Client: Which surface of the target does the binder cover?

Consultant: A stretch of beta strands and a neighbouring loop on an ATP-binding protein from Thermomonosporaceae. Every structure and binding outcome here is computed, and none is measured.

Client: Here is the target: MPAVLLAPESPPLVLEPSDQAPAKARCYLTERFHELGHDDDFVGRLVVTELVTNSYKHVGVGRIVVRVFPDGCKPLTVIEVEDEGTALPVVRDEDGDAESGRGLLLMTQMVHDWGVRRLGKDGKIVWARCAR

And the starting nanobody, numbered sequentially rather than by an antibody scheme: EVQLVESGGGLVKPGGSLRLSCAASGFTLSDYTAAWFRQAPGKEREFVSAIAMIGIITYADSVKGRFTISRDNAKNSLYLQMNSLRAEDTAVYYCAASLVYSSKGLLISDVDYWGQGTLVTVSS

Structure prediction before any mutation:
Amino acid sequence: MPAVLLAPESPPLVLEPSDQAPAKARCYLTERFHELGHDDDFVGRLVVTELVTNSYKHVGVGRIVVRVFPDGCKPLTVIEVEDEGTALPVVRDEDGDAESGRGLLLMTQMVHDWGVRRLGKDGKIVWARCAR
Amino acid sequence: EVQLVESGGGLVKPGGSLRLSCAASGFTLSDYTAAWFRQAPGKEREFVSAIAMIGIITYADSVKGRFTISRDNAKNSLYLQMNSLRAEDTAVYYCAASLVYSSKGLLISDVDYWGQGTLVTVSS
């Protein structure tokens, strides 16, 4: 049998928390969306920007790991951002970080679904599923 | 030992109000999605409301505008203010905690800890 039964998993992007992390995440996302056959990455870029910005601003330590991969069953693409902090994403800042654009509420409107999985004391994964 | 203990259930007339409480012990409730579910006799347990560990609040459509969920981190407690109660709100109400948040609500299978429930009866 040829070794094409499973495509190799693309490597995750590993970032340090910084104000440059969202830009690096967007570049990675655009490359991953291209590899997965997407023509439009607008929602994906908004998602990864929001999730990575929340990570570096509210955790600020450890690594940030970004993964982008197809959902196994539905025509959806999964964006995961993992960090090492116990601080959770901030739902809203009424004083407004204009770059975040009321973050998670806007993301909720644009994605199929999203959620958080706590990794006990080791951090968390925030994920979103975008239409193809 | 992890426990969730509900209180505040009782008999109330239609249009009335009740406030349910849930005290958590053995873990920090704010690290979890804290939620209320309910189960009417002969029916499946259903989602009512949640406060995610990320602060987002979600309500089932049937209770929007009438129920208000809240959390007191200092008391490690979850609350449900139920106003404008209707006969169809009669159920056993369960406190729940989950390491998962999902924007489409919690599935029963996502729940890590359940309370024993408190009965709410809405009757003339």

In short, what is the expected effect of M53A with V111I?

Consultant: They are expected to diminish binding, so the start remains the incumbent, our best so far. The changes shorten a CDR2 side chain and enlarge one in CDR3. Neither design docks reliably, so contacts cannot say why.

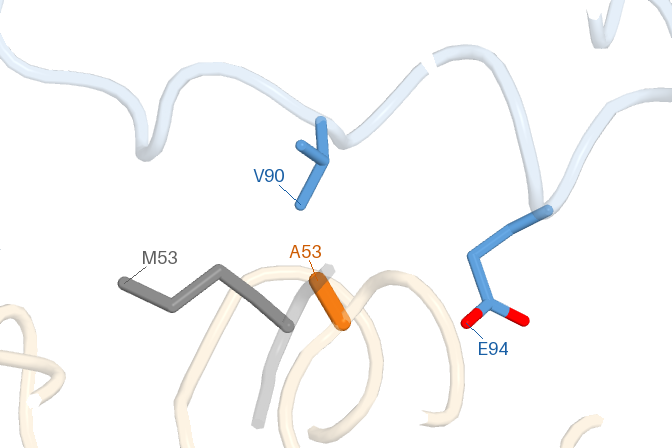
M53A near target Val90 and Glu94, with the old binder laid onto the new pose, the old side chain gray, the new orange and target residues blue. Throughout, dashed lines are the polar contacts of just the one model drawn; the text counts only contacts that most of the models share.

Client: Would ordering L99I with Y101P give me a better binder?

Consultant: No, a worse one is predicted, again with no dependable placement. Both changes are in CDR3, where proline removes an aromatic ring and a backbone hydrogen-bond donor, either of which might matter.

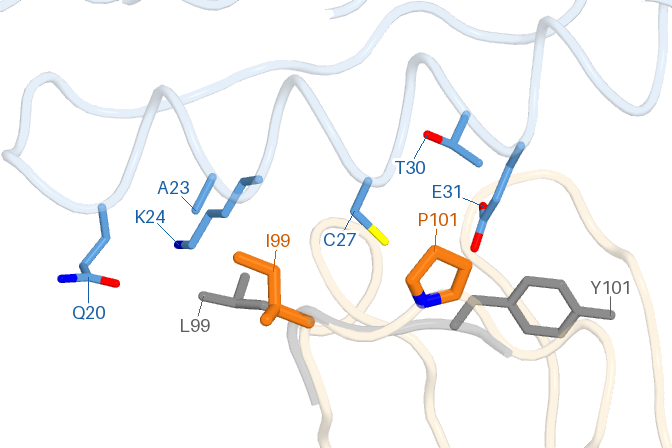
L99I and Y101P near target Gln20, Lys24 and Cys27, with the old binder overlaid on the new pose.

Client: Does I54L with V100W reduce affinity?

Consultant: Yes, predicted affinity seems to decrease. A branch point moves in CDR2 and a bulky ring enters CDR3, but the docking is too uncertain to blame either.

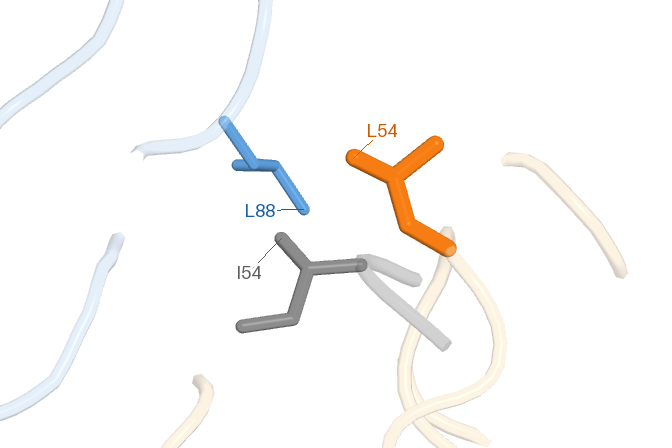
I54L near target Leu88, with the old binder overlaid on the new pose.

Client: Suppose someone swaps in L99W, S102Y and S103I. Is that an upgrade?

Consultant: No, a predicted downgrade. These larger, more hydrophobic CDR3 side chains still leave the binder without a convincing place on the target.

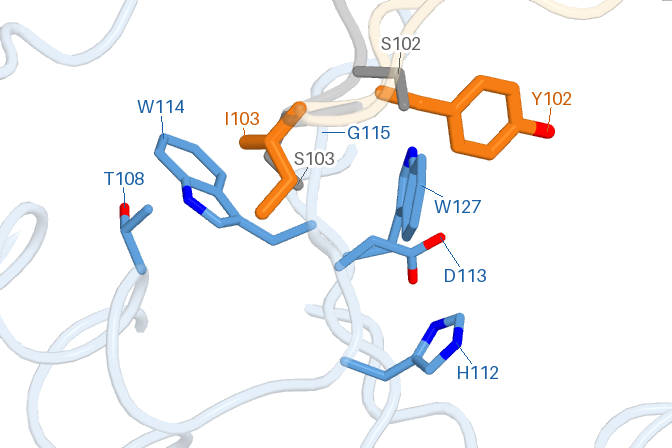
S102Y and S103I near target His112, Asp113, Trp114 and Trp127.

Client: True or false: the candidate with Y101F and S102R is expected to bind less tightly.

Consultant: False; it is predicted to bind more tightly and becomes the incumbent. A credible pose now appears. In CDR3, Phe101 rests against target Trp114 and forms a backbone hydrogen bond with target Val116, while Arg102 only grazes target Trp114, Gly115 and Trp127. Losing the hydroxyl may suit this nonpolar patch, though either change could be responsible.

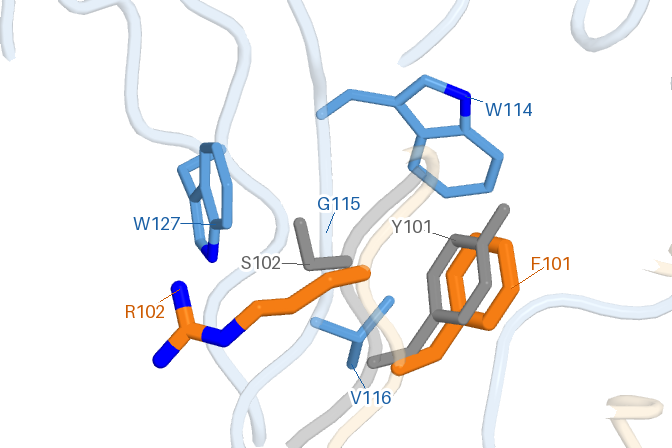
Y101F and S102R with target Trp114, Gly115, Val116 and Trp127.

Client: Weaker or stronger: adding M53F and F101W?

Consultant: Stronger, as modelled, and both carry forward. In CDR2, Met53 contacts target Leu88 and Val90, whereas Phe53 keeps Leu88 alone. Binder Trp101 retains the phenylalanine's contacts and adds target Gly115, and binder Arg102 settles against target Trp127. The larger rings may fill the interface better, but their effects cannot be separated.

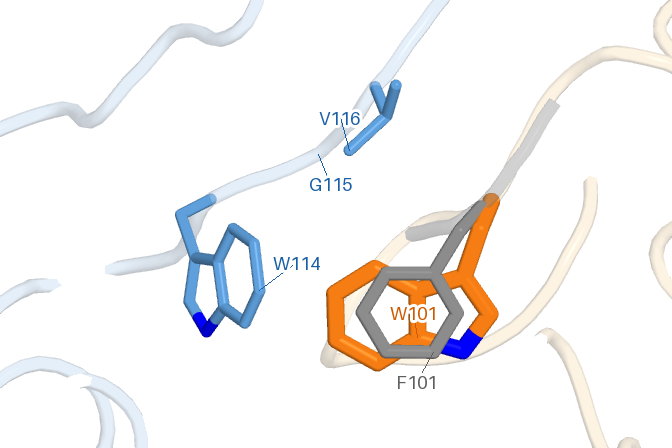
F101W with target Trp114, Gly115 and Val116.

Client: What effect should I expect from V100Y with K104F?

Consultant: Expect greatly diminished binding. Binder Tyr100 keeps valine's contact with target Arg117 and adds a hydrogen bond to it. Binder Phe104 stays against target Asp113 but loses lysine's hydrogen bond to the target His112 backbone, which a phenyl ring cannot make. Binder Arg102 also leaves target Trp127. The losses plausibly outweigh the new bond.

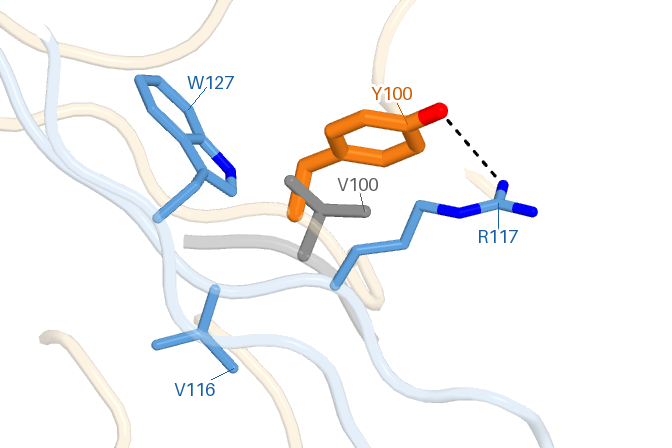
V100Y with target Val116, Arg117 and Trp127.

Client: Would D31G, G55N and W101F give me a better binder than I have now?

Consultant: Yes, a far better one by prediction, and the new incumbent. Binder Phe101 keeps tryptophan's contacts and also packs against target Val116, so the smaller ring may fit more snugly. In CDR1, Gly31 preserves aspartate's backbone bond to target Arg118, while CDR2 position 55 has no lasting contact before or after. The gain belongs to the changes as a set.

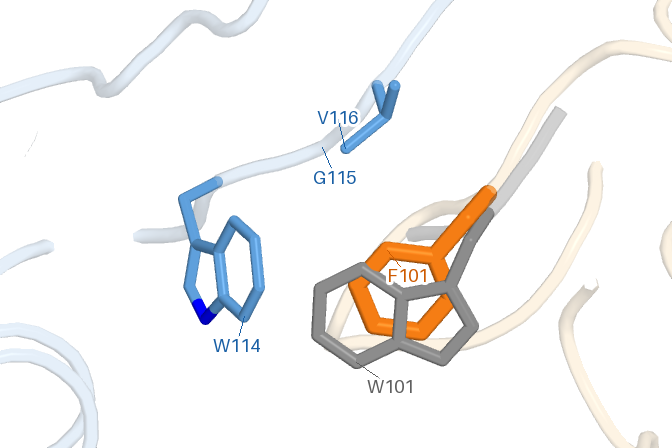
W101F with target Trp114, Gly115 and Val116.

Client: Do V100Y, F101Y and R102H lower affinity?

Consultant: Yes, computed affinity seems to fall sharply. These CDR3 positions keep their target partners: Arg117, the Trp114 to Val116 stretch, and Trp127, respectively. Binder Ile54 loses target Pro89, but the contacts do little to explain so large a drop.

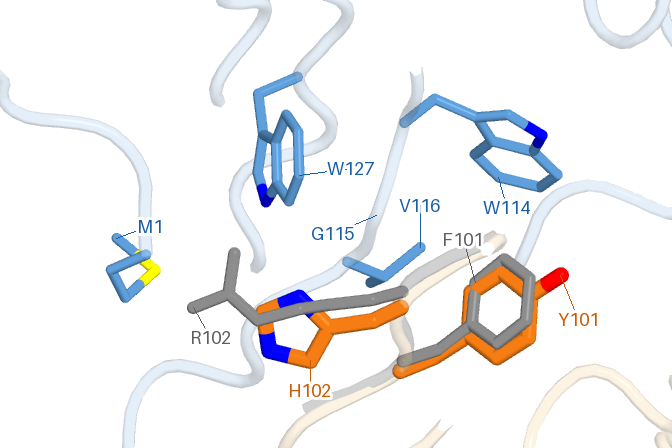
F101Y and R102H with target Trp114, Val116 and Trp127.

Client: Would swapping in G31E, N55G and I108E be an upgrade?

Consultant: No, more of a wash in the predictions, so the incumbent stays. Binder Glu31 keeps the backbone bond to target Arg118, and binder positions 55 and 108 make no persistent contact either way, which may explain the tolerance. Binder Ile54 loses target Pro89 here too, so that loss alone seems cheap.

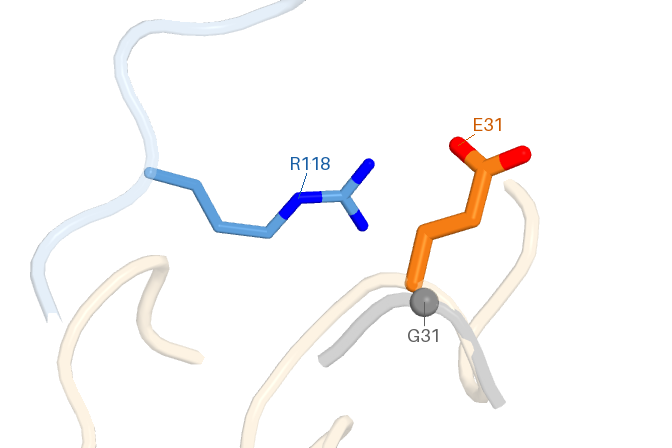
G31E with target Arg118.

Client: True or false: I54L with I108R is expected to bind less tightly than the incumbent.

Consultant: True, much less tightly as modelled, and the binder shifts. Its Ile54 lies against target Leu88, Pro89 and Trp114, whereas Leu54 meets target Val91, Gly101, Leu104 and Leu105. Binder Phe53 trades target Val116 and Arg118 for Pro89 and Trp114, and binder Gly31 loses its hydrogen bond. Isoleucine's shape may matter, though binder Arg108 could contribute despite having no stable contact.

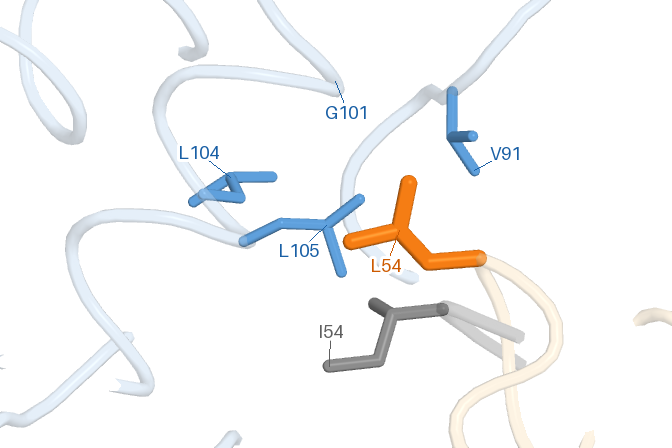
I54L with target Val91, Gly101, Leu104 and Leu105, the old binder overlaid on the new pose.

Client: Weaker or stronger with F101Y and S103E?

Consultant: Far weaker, by prediction, with no trustworthy pose left. The incumbent's Ser103 nestles against target Trp114 and bonds to its backbone through both main chain and side chain. A long, charged glutamate may not fit there, and the added hydroxyl at binder position 101 may also hurt.

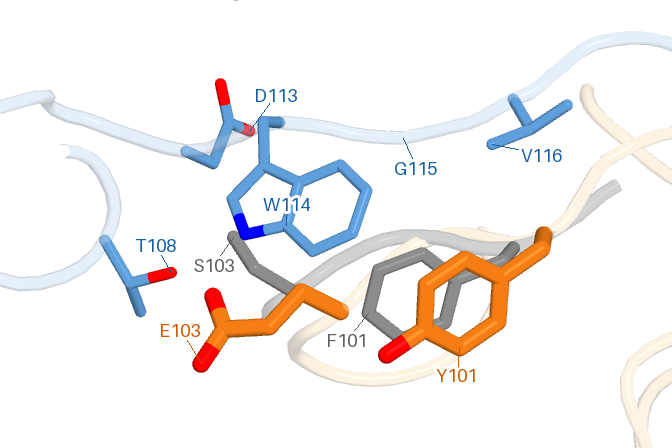
F101Y and S103E near target Asp113, Trp114 and Val116.

Client: What is the expected effect of F53S with I54Y?

Consultant: Binding is expected to diminish greatly. Both CDR2 positions give up their hydrophobic packing around target Leu88: Ser53 merely brushes target Pro89, and Tyr54 skims target Val91 and Asp93. The binder moves, and CDR3 loses contacts with target Arg117, Gly115 and Trp127, suggesting that this CDR2 pair helps seat the whole interface.

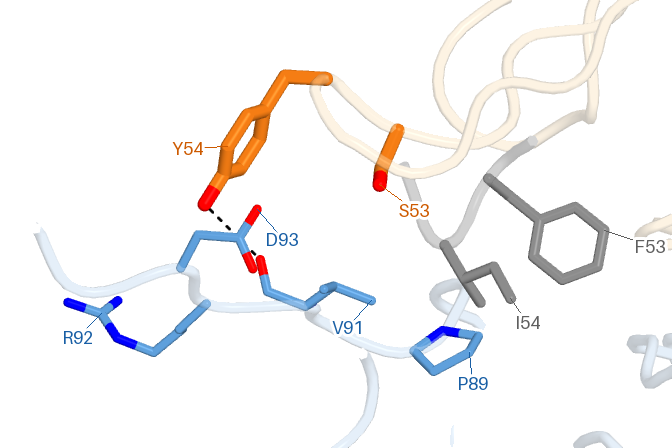
F53S and I54Y with target Pro89, Val91 and Asp93, the old binder overlaid on the new pose.

Client: Would ordering V100F with R102D get me a better binder?

Consultant: No, a far worse one is predicted, and its placement becomes uncertain. The incumbent's Val100 and Arg102 lie against target Arg117 and Trp127, respectively. Phenylalanine may be too bulky, and short, negative aspartate is a poor substitute for arginine beside an aromatic ring.

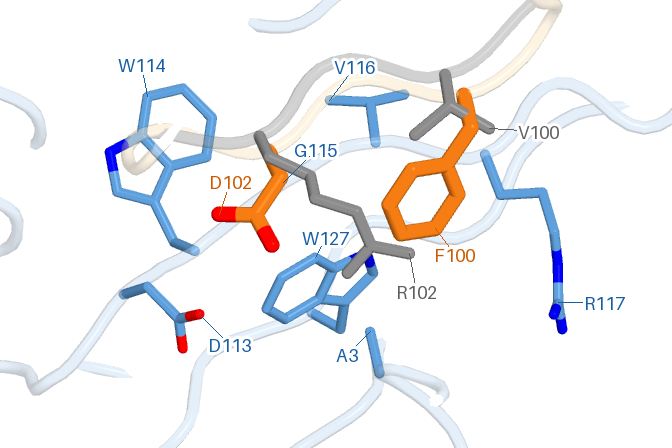
V100F and R102D near target Asp113, Arg117 and Trp127.

Client: Does F53M with V100Y reduce affinity?

Consultant: Yes, modelled affinity seems to drop steeply. Binder Tyr100 still meets target Arg117, but binder Met53 contacts target Pro89 instead of Leu88, Val116 and Arg118. In the shifted pose, binder Ile56 gains target Leu104, binder Ile54 loses target Pro89 and Trp114, and binder Gly31 loses its bond. The Phe53 ring may be what lets the binder span loop and strand, though Tyr100 could share the blame.

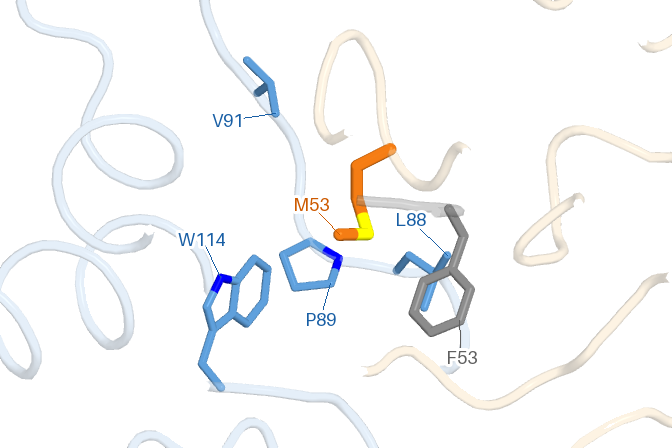
F53M with target Leu88, Pro89, Val91 and Trp114, the old binder overlaid on the new pose.

Client: Which candidate is best overall?

Consultant: The one carrying D31G, M53F, G55N, Y101F and S102R relative to the start. It has a confidently modelled interface and far better predicted binding: EVQLVESGGGLVKPGGSLRLSCAASGFTLSGYTAAWFRQAPGKEREFVSAIAFINIITYADSVKGRFTISRDNAKNSLYLQMNSLRAEDTAVYYCAASLVFRSKGLLISDVDYWGQGTLVTVSS

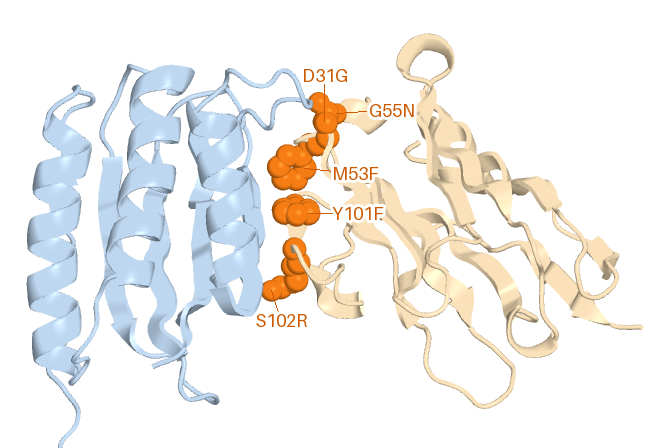
The final complex, with the target pale blue, the binder pale orange and side chains that differ from the start as orange spheres.

Client: So what does this target want from a binder?

Consultant: The predictions favor a CDR3 that runs along the target's strand, with binder Leu99, Phe101 and Ser103 bonding backbone to backbone with target Arg118, Val116 and Trp114, respectively. They favor a compact valine at binder position 100, a plain phenyl ring at 101, arginine at 102 against target Trp127, a small serine at 103, and lysine at 104 to reach the target His112 backbone.

In CDR2 they favor hydrophobic Phe53, Ile54 and Ile56, which link the strand to target Leu88, Pro89 and Val91 in the loop. Binder positions 31 and 55 look permissive.

Because the changes come in groups, the cautions are inferences. In the binder, avoid aromatics at 100 or 104, tyrosine at 101, acids at 102 or 103, and replacing Phe53 or Ile54.